# Reviewing a minibinder against a Streptomyces DUF4440 protein

The target is a DUF4440 domain-containing protein from Streptomyces, and the sequence used here may be just one domain of it.

Target sequence: MTAADTTSVTEEVLAFEDRRWQALIAQDIGTLRSLFDEELSYTHSNGLVDTAASYLGSLEAGTVRYVAVDRSDTRVTVYGPTSIVTGEARISAELNGDVIEIRSRYSAVWTTANGTWRFICWHASPVLAS

The starting design, a 71-residue minibinder: SRRKRRRLAALAPPIAVLRPLFRAQKRKVEEARERGVDPSSPEARRDALLLLRIQDLYVEYVFKASYVARQ

Here is the predicted structure of the unmutated complex.
């Protein structure tokens, strides 16, 4: 893989990560389902773990509604068909009529190993404000 | 079903307790921030950690209730 190819892959995976966040905020379940790998492991910053099905189910039910995300310190590492996106995220979400604020460092993993780009892993740890 | 209704009823009291605790702790942290309290001070760190822990538990119970309701 050449330097130009790595730059193109980086731009692609960042566009897909943006699409995922846009779909979350828009409650676009159909787009999310098309992006999620069937074996997705989604670990929230509080340690709760979702599958693709359980995460989509909670979104469909309106249990959580994403309001906004601000991302910083974004890095992409390319390993063949798989790319790892790391960074910080500040997330505002609505839950049970309350706004919750989440600040975390994350790893988001995407792969083309099974054809098109698929989201296969999210893992976040909390960051306390300082 | 009866089992579903029973499970939801068991989750309601923890949520009713956690919601006002979450709101109060969130307001406390927000007010300190508005007054310019140093977020790295021991007291500010403790208050932020407590908010995080209350928020985590509140979110967990709301998600549990949602899961049960969808069964």
């Amino acid at each position: 893989m050449t330097a130009a190819d790595t730059t193109s892959v980086t731009e692609e995976v960042l566009a897909f990560e943006d699409r995922r966040w846009q779909a979350l905020i828009a409650q676009d379940i159909g787009t999310l389902r098309s992006l999620f790998d069937e074996e997705l492991s989604y670990t929230h910053s509080n340690g709760l773990v979702d599958t693709a099905a359980s995460y989509l189910g909670s979104l469909e039910a309106g249990t959580v509604r994403y309001v906004a995300v601000d991302r910083s310190d974004t890095r992409v590492t390319v390993y063949g068909p798989t790319s790892i996106v790391t960074g910080e995220a500040r997330i505002s979400a609505e839950l049970n009529g309350d706004v919750i604020e989440i600040r975390s460092r994350y790893s988001a993993v995407w792969t083309t190993a099974n054809g098109t780009w698929r989201f296969i892993c999210w893992h976040a740890s909390p960051v306390l404000a300082s | 079903s009866r089992r579903k209704r029973r499970r939801l009823a068991a989750l309601a009291p923890p949520i009713a307790v956690l919601r006002p605790l979450f709101r109060a702790q969130k307001r406390k942290v927000e007010e300190a921030r508005e007054r310019g309290v140093d977020p790295s001070s021991p007291e500010a760190r403790r208050d932020a950690l407590l908010l995080l822990r209350i928020q985590d538990l509140y979110v967990e119970y709301v998600f549990k209730a949602s899961y049960v309701a969808r069964q």

The site centers on two target strands and the turn between them, from Leu95 to Glu101, where hydrophobic Leu95 and Ile100 flank polar Asn96 and acidic Asp98. The binder's first helix meets this hairpin with Arg19, Phe22, Arg23 and Lys26. Its second helix runs across a wider surface, from the target's Pro126 and Leu128, past Asn46 and the hairpin, to Thr63, Val64 and the helix bearing Gly57 and Ala61.

Nothing here is measured in a laboratory: structures and outcomes alike are computed predictions. Each candidate is made from the best design so far and compared with it.

## Phe22Asn

The Phe22Asn candidate's predicted affinity is lower than the starting design's. In the first helix, Phe22 rests against the target's Asp98 and Ile100, whereas the smaller, polar asparagine only grazes Ile100. The binder's Tyr58 also stops packing against target Asp98. Minor contacts appear elsewhere, but apparently cannot replace the ring's broad surface. Phe22 stays.

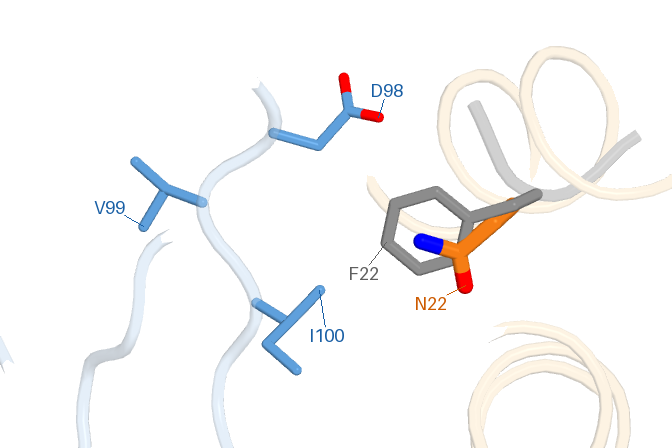
Phe22Asn beside target Asp98, Val99 and Ile100, with the old side chain in gray, the new one in orange and the target's residues in blue. Each close-up shows one of several predicted models, with close polar atoms joined by dashes; the text follows the consensus of the predictions, so the two can differ.

## Phe22Ala

With Phe22Ala in place, the binder is expected to hold the target more loosely. Alanine makes no lasting contact, and Tyr58 again loses its packing on target Asp98, although the binder's Ala48 gains a contact with target Leu128. Since a small nonpolar residue also falls short, asparagine's polarity is probably not the whole problem. Phe22 is retained.

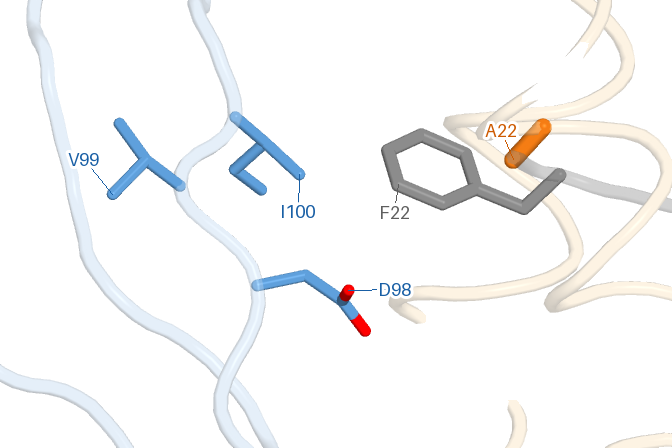
Phe22Ala near target Asp98, Val99 and Ile100.

## Arg23Ser

Between Arg23Ser and the best design so far, predicted binding favors the existing design. Arg23, in the first helix, lies against the target's Asp98 and forms a salt bridge with it. Serine is short and uncharged and does neither, which likely explains the loss. The change is dropped.

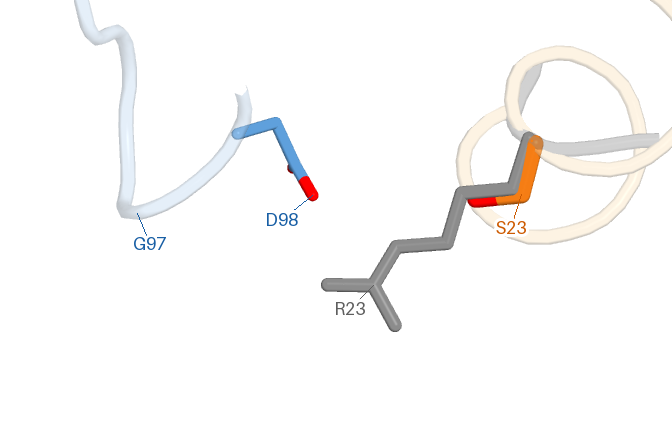
Arg23Ser with target Gly97 and Asp98.

## Arg70Glu

Arg70Glu appears in the prediction to have lower affinity. Near the end of the second helix, Arg70 packs against the target's Gly57 and Ala61, while glutamate only brushes these and nearby Ser58 and Thr63. No salt bridge is lost, so arginine's reach may matter as much as its charge. Arg70 stays.

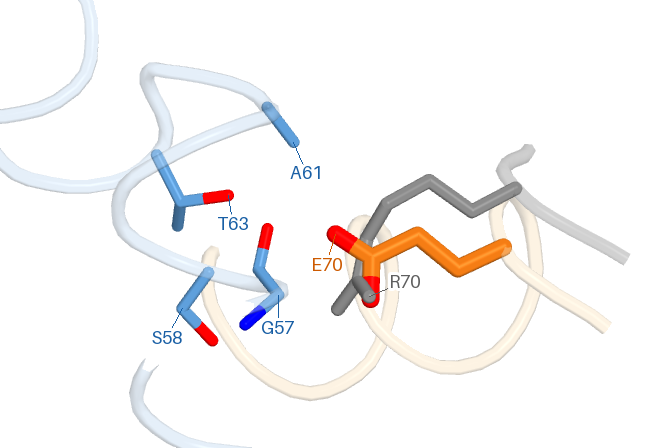
Arg70Glu facing target Gly57, Ser58, Ala61 and Thr63.

## Gln55Lys and Asp56Tyr

Once Gln55Lys and Asp56Tyr are introduced in the second helix, the binder is predicted to bind far more loosely. Lysine preserves glutamine's packing on target Ile100 and its hydrogen bond to the backbone of target Glu101. Tyrosine extends aspartate's contact with target Asn46 to Ser45 and Pro126, and the binder's Arg70 gains contacts too. The contacts do not explain the large drop, and neither change is tested alone. Both are discarded.

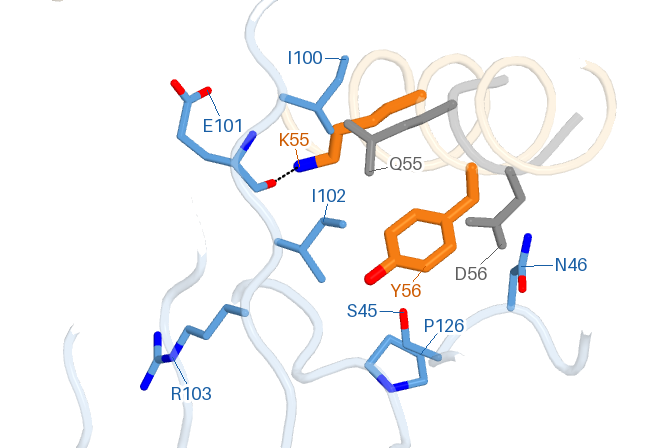
Gln55Lys and Asp56Tyr among target Ser45, Asn46, Ile100, Glu101 and Pro126.

## Phe63Tyr and Arg70Ala

Comparing Phe63Tyr plus Arg70Ala with the best design so far, the predicted advantage goes to the existing design. In the second helix, Phe63 sits against the target's Thr63, Val64 and Leu95; tyrosine keeps only the latter two. Ala70 loses arginine's hold on the target helix. Either loss could contribute, and neither change is kept.

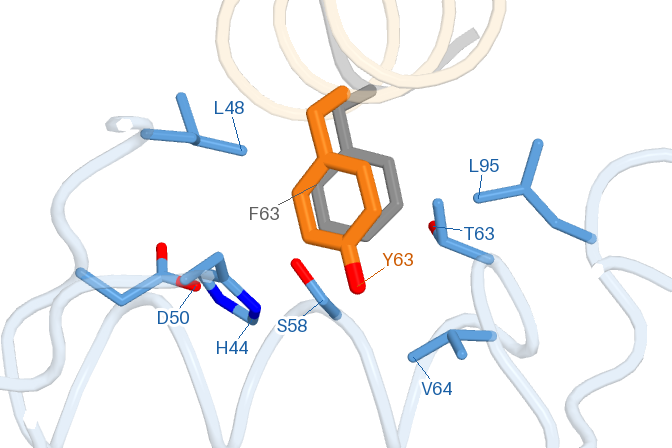
Phe63Tyr with target Leu48, Thr63, Val64 and Leu95.

## Asp56Tyr and Arg70Phe

The computed affinity of the Asp56Tyr and Arg70Phe candidate is far lower. Aromatic rings replace the side chains that meet target Asn46 and target Gly57 and Ala61, and the complex has no reliable predicted arrangement from which to read new contacts. Both candidates containing Tyr56 fare very poorly, which makes it suspect without isolating it. The starting design stands.

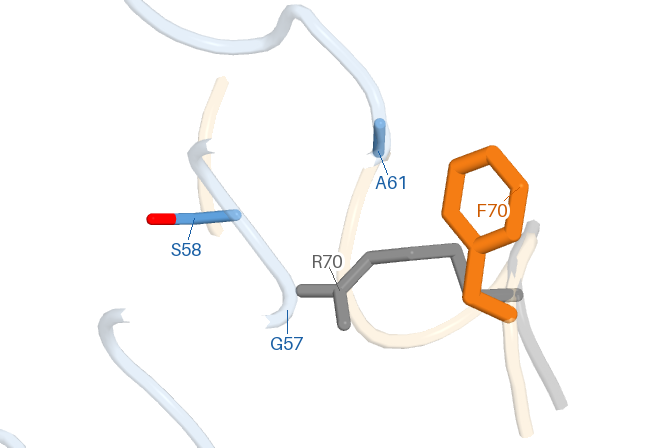
Arg70Phe, with the candidate laid onto the earlier design's pose, near target Gly57, Ser58 and Ala61.

## Phe63Leu

With Phe63Leu, the binder is modelled to bind about as before. Leucine gives up target Thr63 and Val64, keeps Leu95 and picks up Leu48, while the binder's Arg70 adds packing on target Ser58. This hydrophobic patch seems not to require an aromatic ring. With no gain, Phe63 remains.

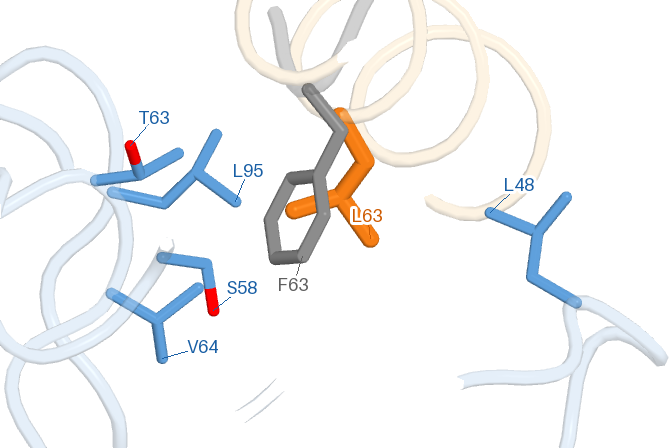
Phe63Leu among target Leu48, Thr63, Val64 and Leu95.

## Arg23Lys and Arg70Ala

Arg23Lys with Arg70Ala, set against the best design so far, is at a large disadvantage in predicted binding. Lys23 retains both the packing and the salt bridge with target Asp98, while Ala70 has no steady contact. The visible loss is at position 70, but it may not account for so large a drop, and lysine cannot be cleared. Both arginines stay.

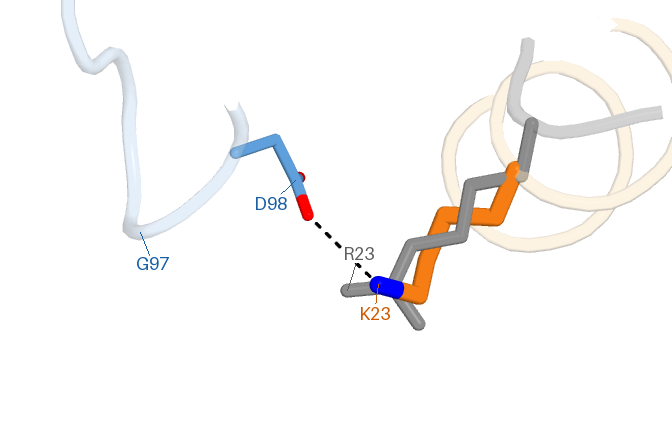
Arg23Lys beside target Gly97 and Asp98.

## Arg70Val

The Arg70Val candidate is predicted to have lower affinity. Valine loses the packing on target Gly57 and Ala61 and makes nothing lasting in its place. Together with the glutamate result, this suggests that a shorter side chain, charged or nonpolar, struggles to reach the target helix. The change is dropped.

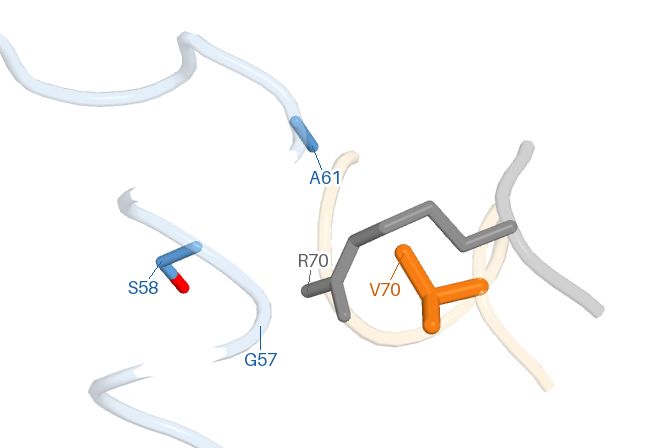
Arg70Val opposite target Gly57, Ser58 and Ala61.

## Arg19Lys

Once Arg19Lys is made, the binder is expected to bind more tightly. In the first helix, lysine keeps arginine's hydrogen bond to the backbone of target Asn96 and its salt bridge with Asp98. The differences lie elsewhere: the binder's Arg23 gains a hydrogen bond to the backbone of target Gly97, and its Phe63 gains packing on target Ser58. The slimmer charged group may let its neighbors settle more closely around the turn. This candidate becomes the best design so far.

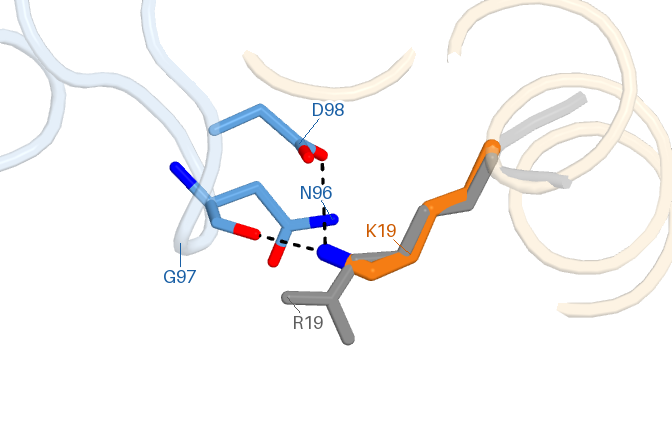
Arg19Lys at target Asn96, Gly97 and Asp98.

## Phe22Ile and Glu60Ser

Between Phe22Ile plus Glu60Ser and the Lys19 design, predicted binding strongly favors the Lys19 design. In the second helix, Ser60 forms a hydrogen bond with target Asn46, which glutamate hardly reaches. Ile22, however, loses the ring's contacts with target Asp98 and Ile100. The binder's Arg23 loses its bond to target Gly97 and its packing on Asp98, and the binder's Tyr58 comes off target Leu95. This resembles the other losses at position 22, though serine's part is unknown. Neither change is kept.

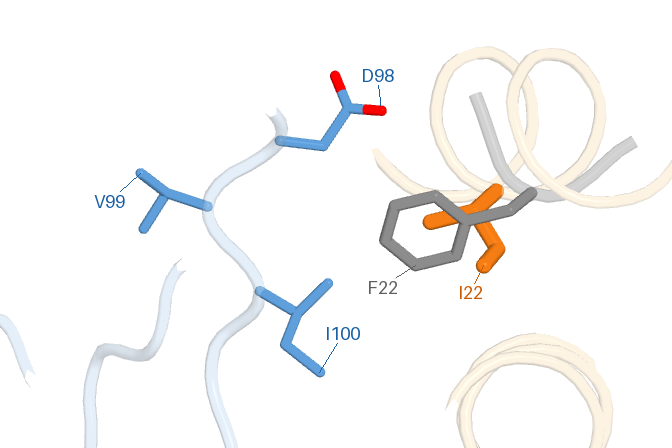
Phe22Ile near target Asp98, Val99 and Ile100.

## Phe22Arg

Phe22Arg has lower computed affinity than the best design so far. Arginine still packs on target Ile100 and adds a hydrogen bond to the backbone of target Val99, but does not take over the ring's contact with Asp98. Despite small gains elsewhere, Arg23 again loses its Gly97 bond and Asp98 packing on the target, and the binder's Val59 leaves target Ile100. Across all four replacements, phenylalanine's flat shape seems to support the surrounding contacts as well as its own. It stays.

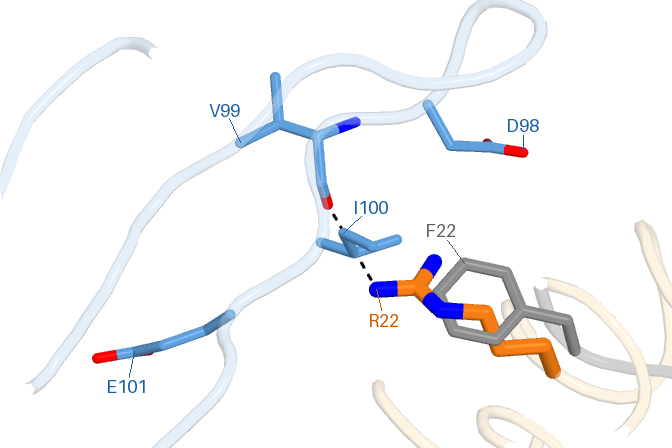
Phe22Arg alongside target Asp98, Val99, Ile100 and Glu101.

## Leu52Met and Tyr67Lys

With Leu52Met and Tyr67Lys in the second helix, the binder is predicted to grip the target more tightly. Tyr67 has no steady contact, whereas lysine forms a salt bridge with target Asp50. Met52 trades leucine's packing on target Leu128 for a glancing contact with Pro126, and a backbone hydrogen bond appears between the binder's Asp56 and target Asn46. The new charge pair is a plausible source of the gain, but neither change is isolated. Both are carried forward, joining Lys19.

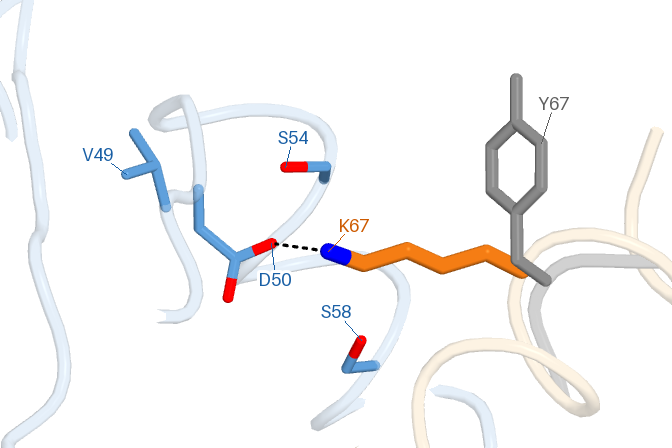
Tyr67Lys with target Val49, Asp50, Ser54 and Ser58.

## Arg5Gln and Phe63Val

Arg5Gln plus Phe63Val against the new best design so far is roughly a tie in predicted binding. Position 5, early in the first helix, makes no steady contact with either residue. Phe63 now spans target Leu48, Ser58, Thr63, Val64 and Leu95, of which valine keeps only Leu48. The binder also loses Lys19's salt bridge and Asp56's backbone bond. The contacts do not explain why these losses cost so little. The changes are not adopted.

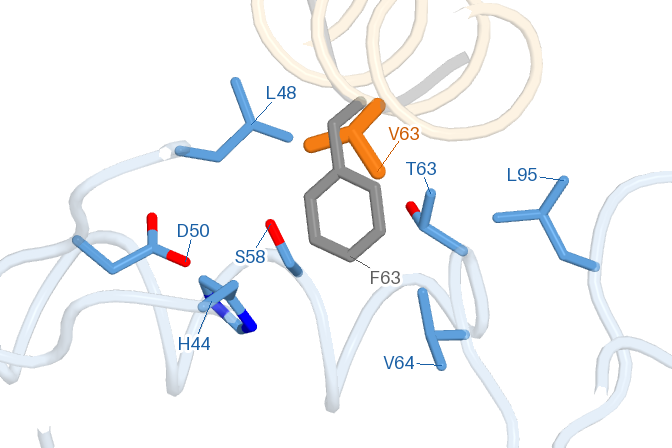
Phe63Val among target Leu48, Ser58, Thr63, Val64 and Leu95.

## Ala48Ile and Val62Ala

The predicted affinity of the Ala48Ile and Val62Ala candidate is far lower. In the second helix, Ala48 packs on target Leu128, and Val62 on target Leu95 and Asn96. With both changed, no dependable bound arrangement emerges. Isoleucine might crowd one contact, or alanine might leave a gap at the other; these possibilities cannot be separated. Both are rejected.

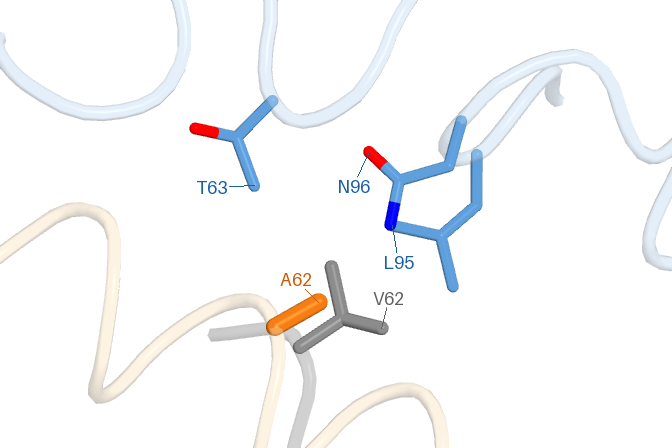
Val62Ala near target Thr63, Leu95 and Asn96.

## Asp56Leu and Val59Ile

Once Asp56Leu and Val59Ile are in place, the binder is expected to bind more loosely. In the second helix, Ile59 keeps valine's packing on target Leu95 and Ile100 and adds Ile102. Leu56 still touches target Asn46, but the backbone hydrogen bond is gone. A hydrophobic residue may suit that polar neighbor poorly, or the larger Ile59 may shift the helix. Neither is carried forward.

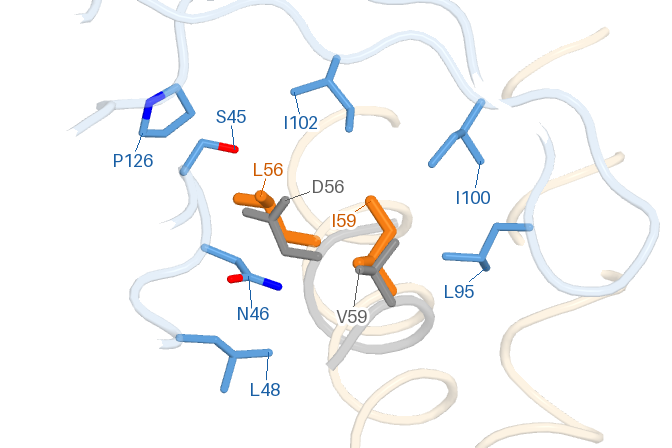
Asp56Leu and Val59Ile with target Asn46, Leu95, Ile100 and Ile102.

## Lys64Gln

Between Lys64Gln and the best design so far, predicted binding is about even. Neither side chain at this second-helix position steadily touches the target, which fits the result, and the binder's Tyr58 loses its packing on target Asn96 at no evident cost. Lys64 stays.

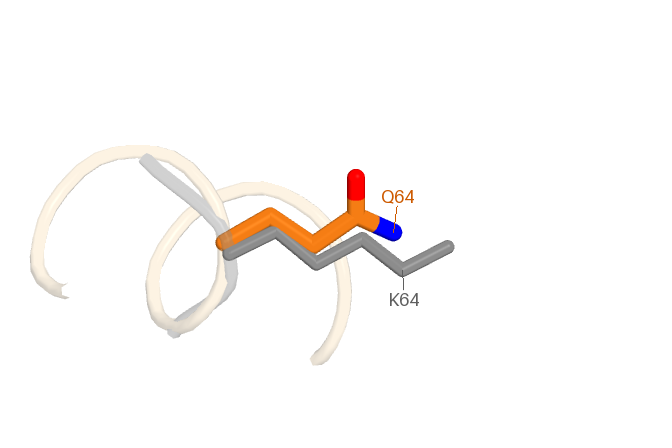
Lys64Gln, with no target residue close enough to be drawn.

## Asp56Glu and Val62Ile

The Asp56Glu and Val62Ile candidate has about the same computed affinity. Glu56 preserves the packing and backbone hydrogen bond with target Asn46, and Ile62 still covers target Leu95 and Asn96, although the binder's Tyr58 stops packing on Asn96. Each change adds one carbon while keeping the chemistry, which the site appears to tolerate. The pair is not adopted.

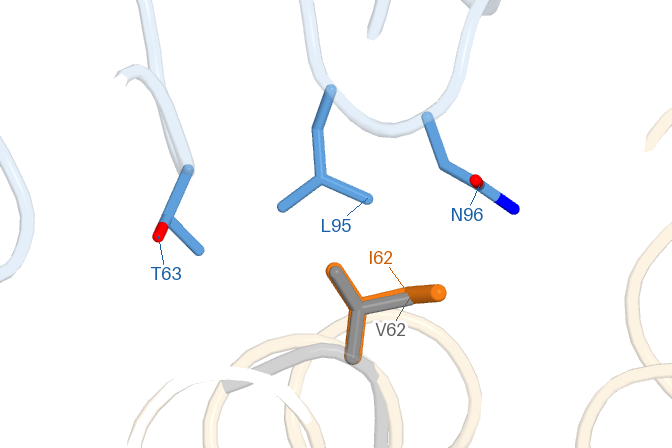
Val62Ile beside target Thr63, Leu95 and Asn96.

## The resulting design

The best design overall carries Arg19Lys, Leu52Met and Tyr67Lys. It is predicted to bind far better than the starting design, with a confidently modelled interface.

Its sequence: SRRKRRRLAALAPPIAVLKPLFRAQKRKVEEARERGVDPSSPEARRDALLLMRIQDLYVEYVFKASKVARQ

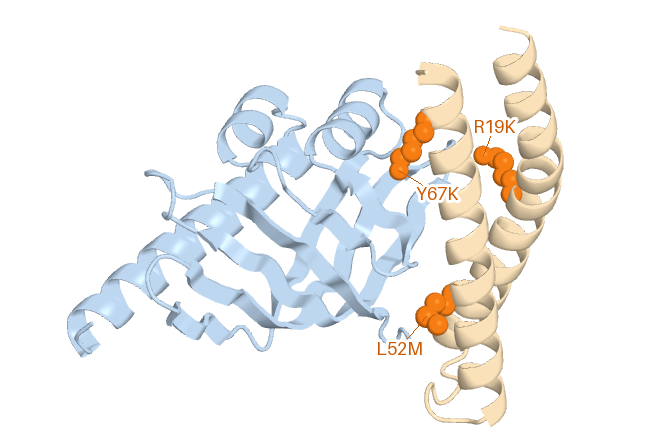
The whole final complex, with the target in pale blue, the binder in pale orange and the side chains that differ from the start as orange spheres.

## What this target wants

The predictions favor a binder that surrounds the target's hairpin with positive charge and close packing. Lysine at binder position 19 and arginine at 23 pair with target Asp98 and bond to the turn's backbone, while Phe22 covers target Asp98 and Ile100. The binder's Lys26, Gln55 and Tyr58 supply further hydrogen bonds to the hairpin, though none is tested alone.

Along the second helix, the favored designs have medium-sized hydrophobic residues at 59 and 62 over target Leu95, and an acidic residue at 56 beside target Asn46. Position 63 is more forgiving, accepting leucine in place of phenylalanine. Arginine at 70 reaches the target helix around Gly57 and Ser58, and lysine at 67 pairs with target Asp50, a feature favored together with Met52.

The predictions argue against replacing Phe22, removing the charge at 23 or shortening the side chain at 70. Tyrosine or leucine at 56, and Ile48 with Ala62, also warrant caution, although that evidence comes only from paired changes.